Designing a small binder for contactin-associated protein-like 2

Our target is the F5/8 type C domain of human contactin-associated protein-like 2, a cell adhesion protein of the nervous system.

Here is its sequence: CDEPLVSGLPHVAFSSSSSISGSYSPGYAKINKRGGAGGWSPSDSDHYQWLQVDFGNRKQISAIATQGRYSSSDWVTQYRMLYSDTGRNWKPYHQDGNIWAFPGNINSDGVVRHELQHPIIARYVRIVPLDWNGEGRIGLRIEVYGC

And here is the 73-residue minibinder we start from: QPEVPFDEERFEDDLEPFSPRTQRRMRRMGRRWRRRHGNRDYRGLMQLLAREFAREDPRTAQELRDIRDFLAQ

Computed backbone of the complex, before any changes:
């Protein structure tokens, strides 16, 4: 149970709190892709932003990977994962007794992957940036693994 | 400003958000455009595509203009 769940999704499966423009929209936030502006960036870099993916049905999720925006100073250094079956009621992912803050990226091109200690079952996930490159902005590409 | 060359992988990535029917149409237009202009002006291709969709699909046209404008930065 380690199939890429995001790479095959259509643009309509993605949404976000905001985007700088259509070129930065969440549909371009697929890992290792360079379309549009090379990933998603919200209009403002703050703690209110999120990137959402609708898998279309419930999936078992075993891992998550992140990357910065292609060829930029824009990457997330820490984030939370939220999940939902409805797209309206969100649960934070917990690990080691905490709402888990995943270590993110340290540059725009490297892929950082985390196995979930506790696989979850959900239809929707949101990535909520907690911190990002201080000399740039929030920038993301993602993959989610499961079945 | 230096021209941005056509790159097949970049083009396919830029098309991913659109329907399969729209993607096929854009690929046909891309092949025709490249026969006339070669591989040197990818921004020009984005402009051509945006004009093609301007009346029938304004949202697609705007997405293409956003890419065109991003490439100019």
């Amino acid at each position: 149970c380690d199939e890429p769940l995001v790479s095959g999704l259509p643009h309509v499966a993605f949404s976000s709190s905001s985007s700088i423009s259509g070129s930065y929209s969440p549909g371009y936030a697929k890992i290792n892709k360079r379309g549009g502006a090379g990933g998603w960036s919200p209009s403002d870099s703050d703690h209110y932003q999120w990137l959402q993916v609708d898998f279309g049905n419930r999936k078992q999720i075993s891992a998550i990977a992140t990357q910065g925006r292609y060829s930029s100073s824009d990457w997330v250094t820490q984030y939370r994962m939220l999940y939902s079956d409805t797209g309206r009621n969100w649960k934070p992912y917990h690990q080691d007794g905490n709402i888990w803050a995943f270590p993110g990226n340290i540059n725009s091109d490297g892929v950082v992957r985390h196995e979930l200690q506790h696989p979850i079952i959900a239809r929707y996930v949101r990535i909520v940036p907690l911190d990002w490159n201080g000399e740039g902005r929030i920038g993301l590409r993602i993959e989610v693994y499961g079945c | 400003q230096p021209e941005v060359p056509f790159d097949e992988e970049r083009f396919e990535d830029d098309l991913e958000p659109f329907s399969p029917r729209t993607q096929r149409r854009m690929r046909r237009m891309g092949r025709r455009w490249r026969r006339r202009h070669g591989n040197r002006d990818y921004r020009g291709l984005m402009q051509l595509l945006a004009r093609e969709f301007a009346r029938e699909d304004p949202r697609t046209a705007q997405e293409l203009r956003d890419i065109r404008d991003f490439l100019a930065q």

The site on the target is mostly loop. One stretch carries G22, S23 and Y24. Another carries the positively charged K30, K33 and R34, then G35, G36 and A37, small residues that leave the backbone accessible. Target H11 and Y28 sit in helices. The binder meets this surface with its first helix, the loop that follows, and its fourth helix.

Every structure and outcome we discuss comes from computation, and none has been measured. Each design makes one replacement in the best binder so far, which we call the reference.

We begin with P17Y, and the binder is predicted to underperform the reference. Binder P17, in the loop after the first helix, rests against target H11 and Y28. With tyrosine there, the binder cannot be placed reliably, so we have no new contacts to read. Perhaps the large ring does not fit where the compact proline does.

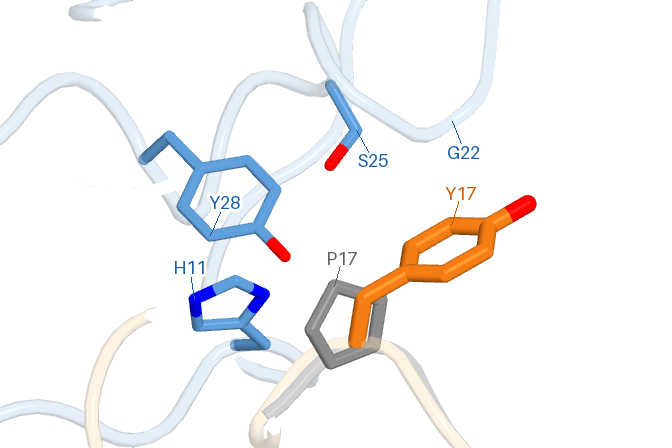
P17Y near target H11, G22, S25 and Y28, with the old binder overlaid on the new pose and, as in all close-ups, the old side chain gray, the new one orange and target residues blue. These views use one predicted model apiece and draw its polar contacts as dashes; the text counts only contacts that most of the models share.

If we make D14N, the binder is expected to bind about equally well. Binder D14, in the first helix, hydrogen bonds to the backbone of target G36 and, through its own backbone, to target Y28. Asparagine, similar in shape but neutral, keeps the G36 bond, drops the Y28 bond and leans on target G35. Elsewhere, binder R10 lets go of target G36 and lies against the similarly charged target R34, binder E9 forms a salt bridge with that arginine, and binder D66 leaves target G22. Gains and losses may cancel, and we keep the reference.

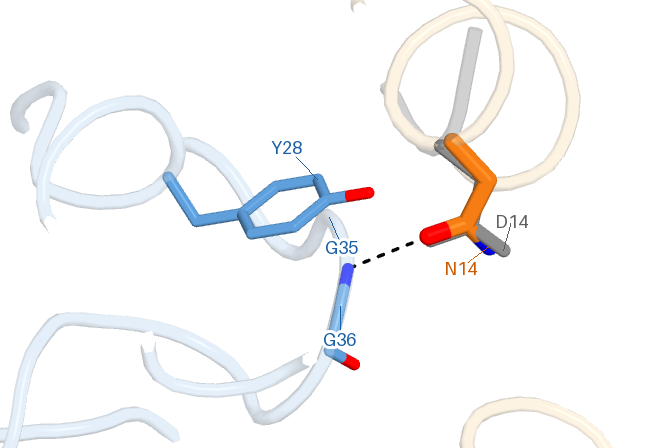
D14N with target Y28, G35 and G36.

The I67Y variant is predicted to bind the target worse. Binder I67, in the fourth helix, uses its backbone to hydrogen bond with target S23. Tyrosine could in principle do the same, yet no dependable arrangement of the complex emerges. The old contact does not explain this, though the added bulk is a plausible cause.

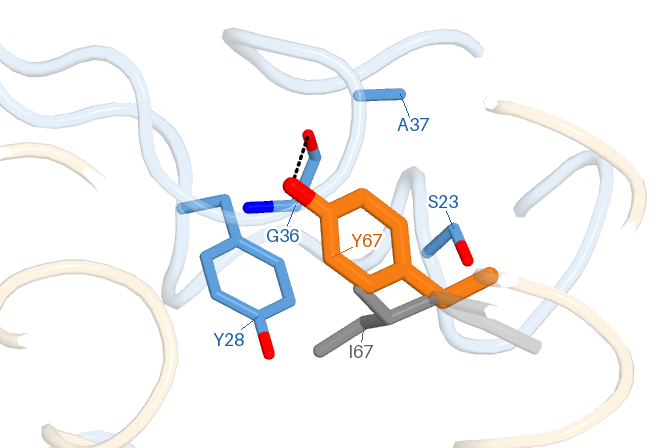
I67Y with target S23, Y28, G36 and A37.

The modelled interaction of the Q62K variant gains slightly in strength over the reference. Neither glutamine nor lysine at this fourth-helix position holds a lasting contact with the target. A salt bridge does appear between binder E9 and target R34, so any benefit is probably indirect. We carry Q62K forward.

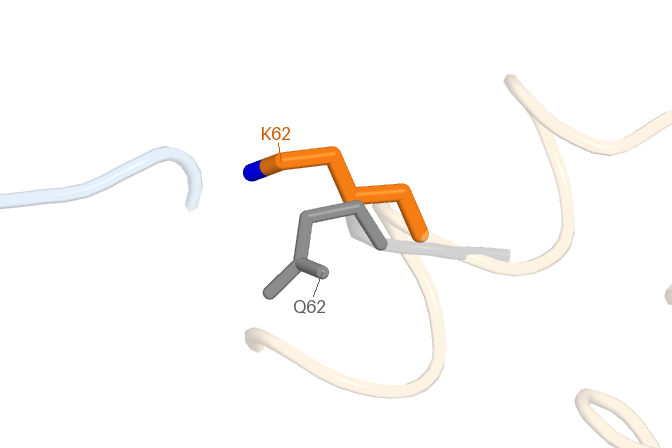
Q62K, with no target residue close enough to draw.

Following P2R, the computed complex is about equally stable. This position lies in the binder's opening loop, where neither residue engages the target consistently. Binder E9 now rests on target R34, and binder E63 hydrogen bonds to target H11, but extra contacts need not add up to a better design. We keep the proline.

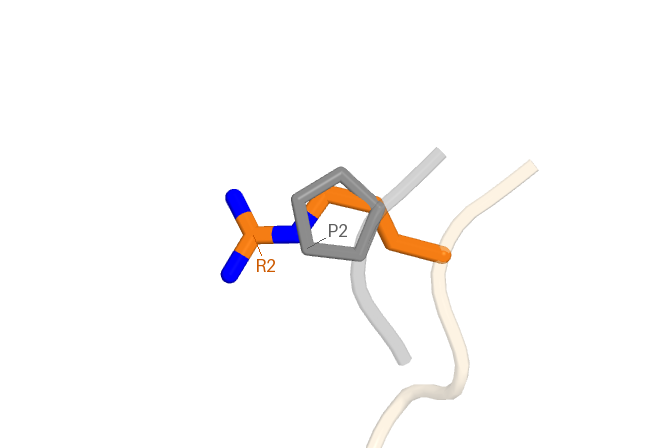
P2R, with no target residue near enough to show.

When we assess R10Q, the binder falls behind the reference in the prediction. Binder R10 reaches from the first helix to lie against target R34 and hydrogen bond with the backbone of target R34 and G36. The glutamine design finds no convincing position on the target. Glutamine can donate hydrogen bonds too, but it may lack the reach, and it has nothing like arginine's broad, charged tip.

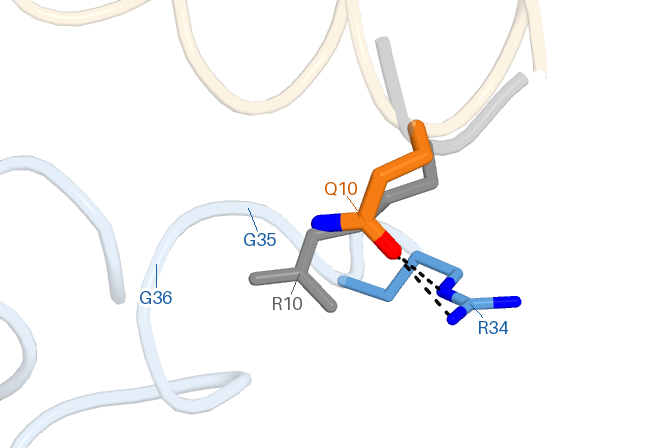
R10Q with target R34, G35 and G36.

If F70I is made, we expect the binder to bind far worse. Binder F70, in the fourth helix, sets its ring against target Y24 and A37, a nonpolar contact in a largely polar interface. With isoleucine, the binder's placement becomes uncertain. Being hydrophobic is apparently not enough: a shorter, branched side chain probably cannot cover the surface that a flat ring covers.

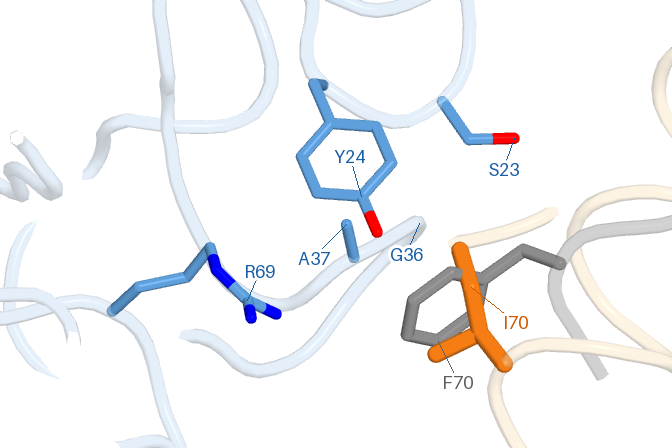
F70I with target S23, Y24, G36, A37 and R69.

The D13E variant binds worse, according to the prediction. Binder D13, in the first helix, lies against target K33, forms a salt bridge with it, and hydrogen bonds to the backbone of target R34. Glutamate preserves the charge and adds just one carbon, yet it yields no trustworthy model of the complex. That suggests the acidic group has to sit at a particular distance from the helix.

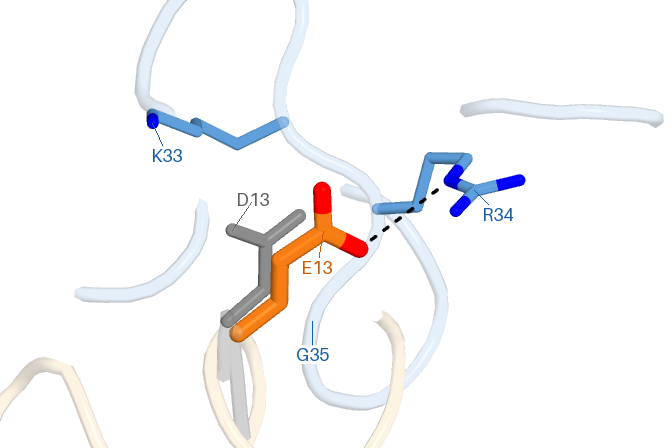
D13E with target K33, R34 and G35.

The predicted interaction of the R10L variant loses a great deal of strength against the reference. Leucine's side chain cannot make the arginine's hydrogen bonds to the backbone of target R34 and G36, and no clear binding arrangement is found. We can infer that a greasy side chain is a poor substitute beside this polar stretch of backbone.

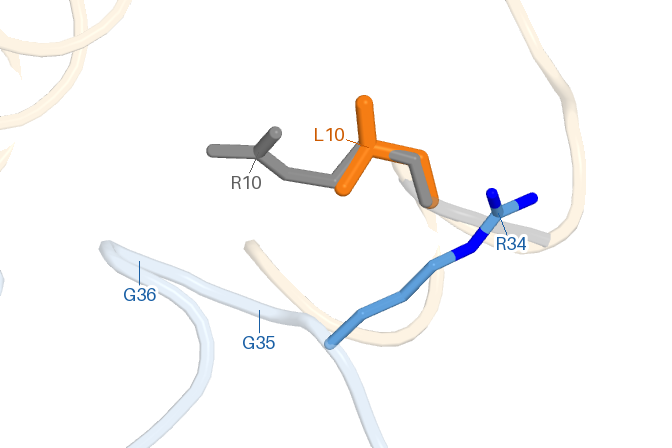
R10L with target R34, G35 and G36.

Following R10N, the complex is predicted to be far less stable. Asparagine is polar, but it is shorter even than glutamine, and it probably cannot span the gap to the target backbone that arginine reaches. The binder's position is too doubtful for us to name any new contacts.

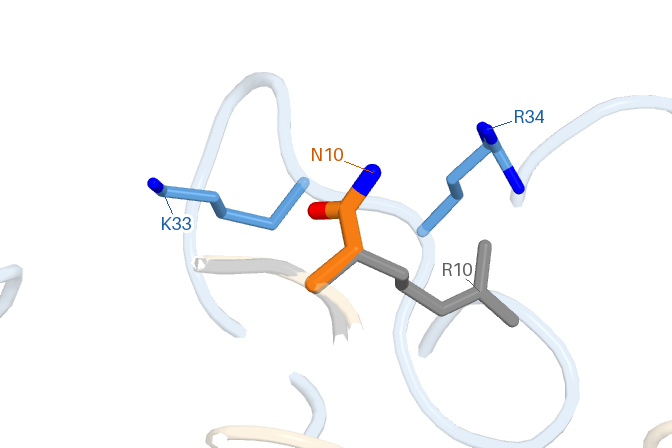
R10N near target K33 and R34, with the old binder overlaid on the new pose.

Next we assess D66E, and the modelled binder performs far below the reference. Binder D66, in the fourth helix, nestles against target G22 and hydrogen bonds to its backbone, while its own backbone bonds to target S23. With glutamate, the binder has no well-defined seat. Since the charge is unchanged, the extra length may be what disturbs this close approach.

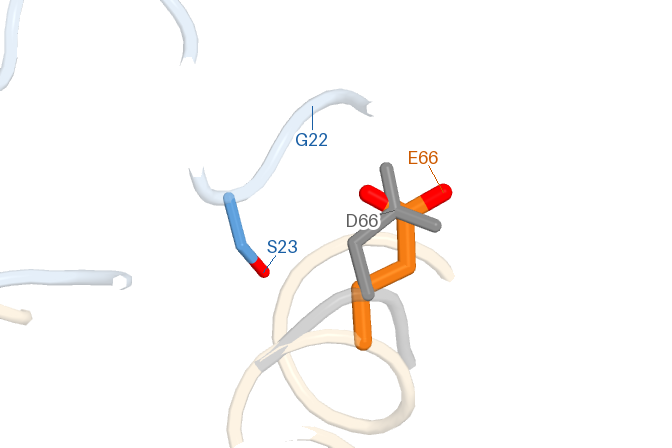
D66E with target G22 and S23.

If we make R10W, the binder is predicted to bind far worse. Tryptophan is large and has a hydrogen bond donor, but the arginine's hold on target R34 and G36 gives way to an uncertain placement. A rigid ring system presumably cannot follow the target loop as a slender, flexible chain can.

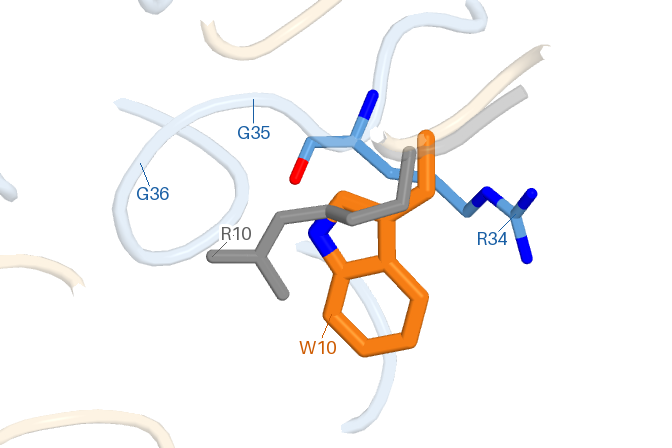
R10W with target R34, G35 and G36.

The P17Q variant is predicted to bind the target better. Where proline simply rests against target H11 and Y28, glutamine hydrogen bonds to both and stays in contact with H11. Binder D66 gives up its bond to the backbone of target G22, evidently at a bearable cost. Histidine and tyrosine rings both carry polar groups, and a flexible amide may reach them in a way that neither proline nor the bulky tyrosine we tried can. P17Q joins Q62K in the reference.

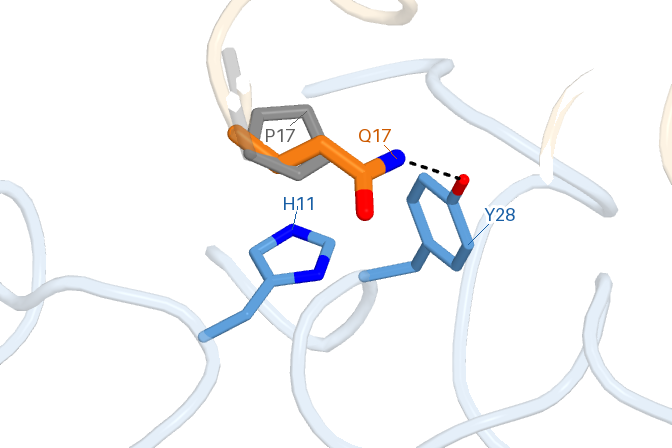
P17Q with target H11 and Y28.

Built on this reference, the D14N variant makes a much weaker predicted interaction. Asparagine again keeps the aspartate's bond to the backbone of target G36 and adds contact with target G35. Binder E63 gains contact with target G22 as binder D66 loses it, and hydrogen bonds disappear between binder R10 and target G36 and between binder Q17 and target H11. The R10 and D66 losses also occur in the earlier, neutral D14N design, so they cannot be the whole story. The effect of a replacement seems to depend on the sequence around it.

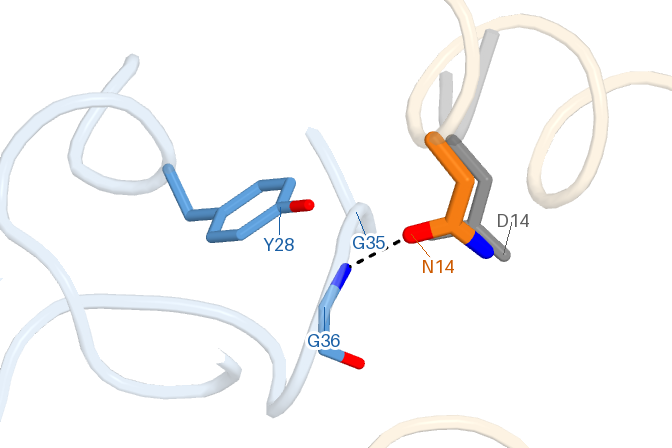
D14N in the binder carrying Q62K and P17Q, with target Y28, G35 and G36.

Following I67F, the computed complex is far less stable. The backbone bond from binder I67 to target S23 goes, and the new ring settles on target G36. Binder E16 gains contact with target K33, but binder R10 loses its whole grip on target R34 and G36. The ring may be crowding the loop that the arginine needs, which would also fit the result for tyrosine at this position.

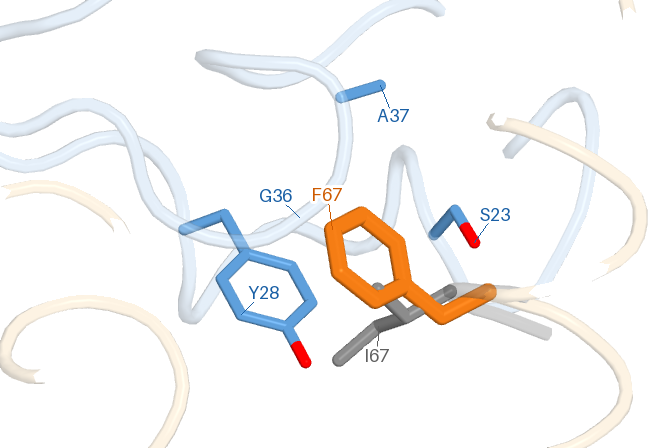
I67F with target S23, Y28, G36 and A37.

We assess E63Q, and the binder is predicted to outperform the reference. Binder E63, in the fourth helix, only grazes target G22 and Y28, and glutamine makes no persistent contact, so the contacts do not explain the gain. One possibility is that a neutral side chain is easier to accommodate at the edge of the interface than a charge with no partner on the target. We carry E63Q forward.

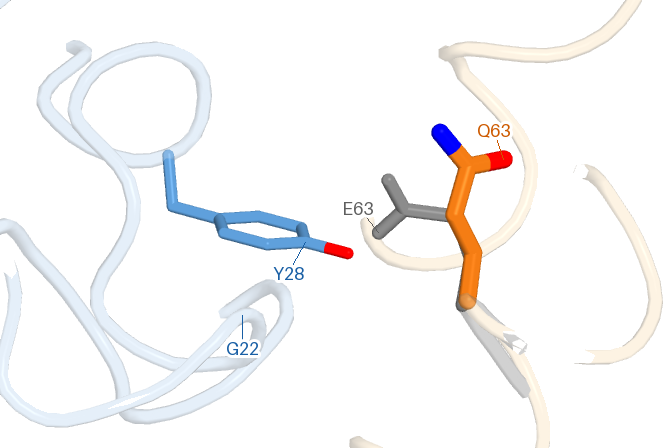
E63Q with target G22 and Y28.

If D14N is made with E63Q in place, the binder is expected to bind far worse. As before, asparagine retains the bond to target G36 and touches target G35. Binder E9 and R10 pick up contacts with target R34 and Y70, respectively, while binder D66 comes away from target G22 and binder F70 from target S23. The fourth helix may be sitting less snugly, though the contacts leave open why the starting binder tolerates this replacement.

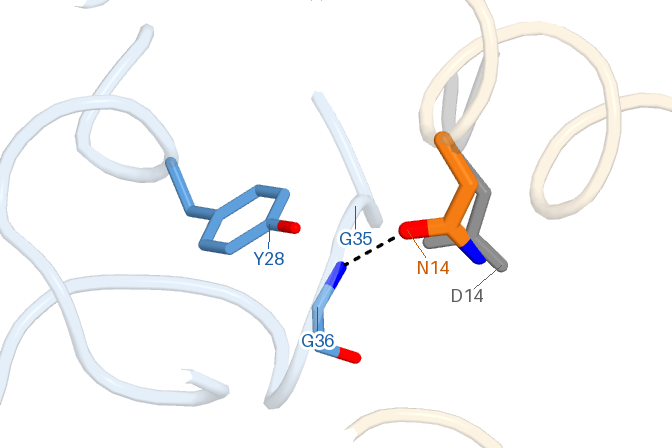
D14N in the binder that also carries E63Q, with target Y28, G35 and G36.

The D66L variant binds far worse in the prediction. Leucine keeps both the aspartate's contact with target G22 and its backbone bond to target S23, and only the contact between binder F70 and target S23 is lost. That seems little for so large a drop. Taken with D66E, it suggests that this position needs a side chain that is both short and polar.

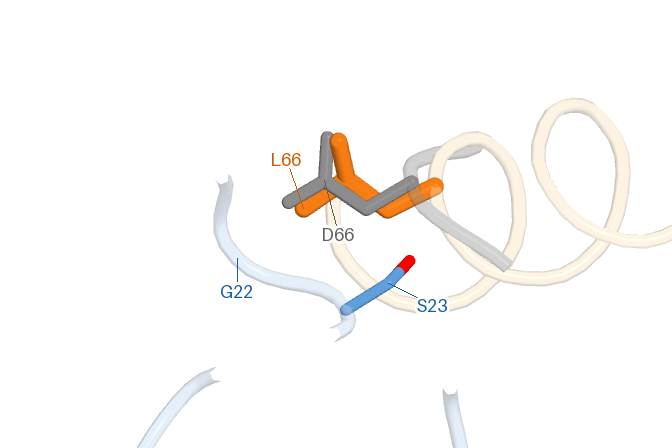
D66L with target G22 and S23.

The modelled interaction of the R10E variant is far weaker than that of the reference. The arginine's bonds to the backbone of target R34 and G36 are replaced by no credible binding arrangement. An acid might look attractive beside target K33 and R34, but glutamate cannot donate hydrogen bonds to backbone carbonyls. Like the other replacements here, it points to arginine's combination of reach and donor groups as what matters.

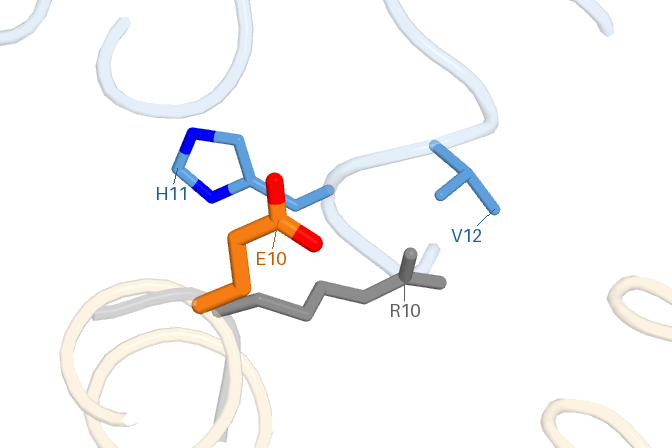
R10E with target H11 and V12, with the old binder overlaid on the new pose.

The best design, then, carries P17Q, Q62K and E63Q. It is predicted to bind far better than the starting binder, and we can have moderate confidence in its modelled interface.

Here is its sequence: QPEVPFDEERFEDDLEQFSPRTQRRMRRMGRRWRRRHGNRDYRGLMQLLAREFAREDPRTAKQLRDIRDFLAQ

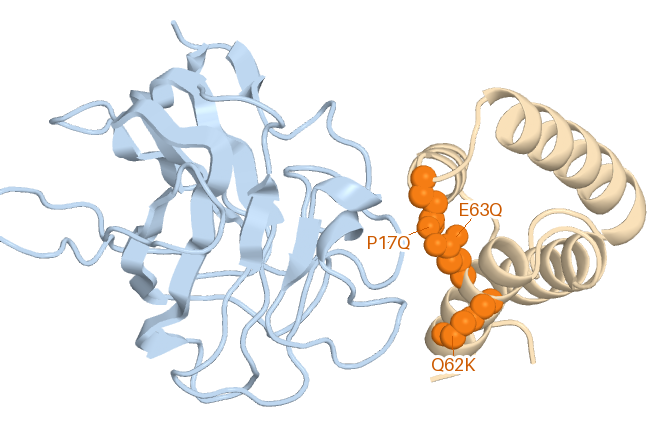
The whole final complex, with the target pale blue, the binder pale orange and the side chains changed by P17Q, Q62K and E63Q as orange spheres.

So what does this target want from a binder? Along the first helix, the predictions favor arginine at position 10 and aspartates at 13 and 14, all bonding to the target backbone at R34 or G36. Binder D7, E9, D13 and E16 offer negative charge to target K30, K33 and R34, although of these only D13 is tested here. At binder position 17, they favor a flexible, polar glutamine facing target H11 and Y28.

Along the fourth helix, they favor a short aspartate at 66 against target G22, isoleucine over an aromatic ring at 67, and a phenylalanine at 70 against target S23, Y24 and A37. Glutamine at binder position 63 helps, and lysine at 62 helps slightly, both without steady contact. They argue against replacing binder R10, lengthening D13 or D66, putting leucine at 66, neutralizing D14 in the improved binder, placing large rings at 17 or 67, and giving up the ring at 70.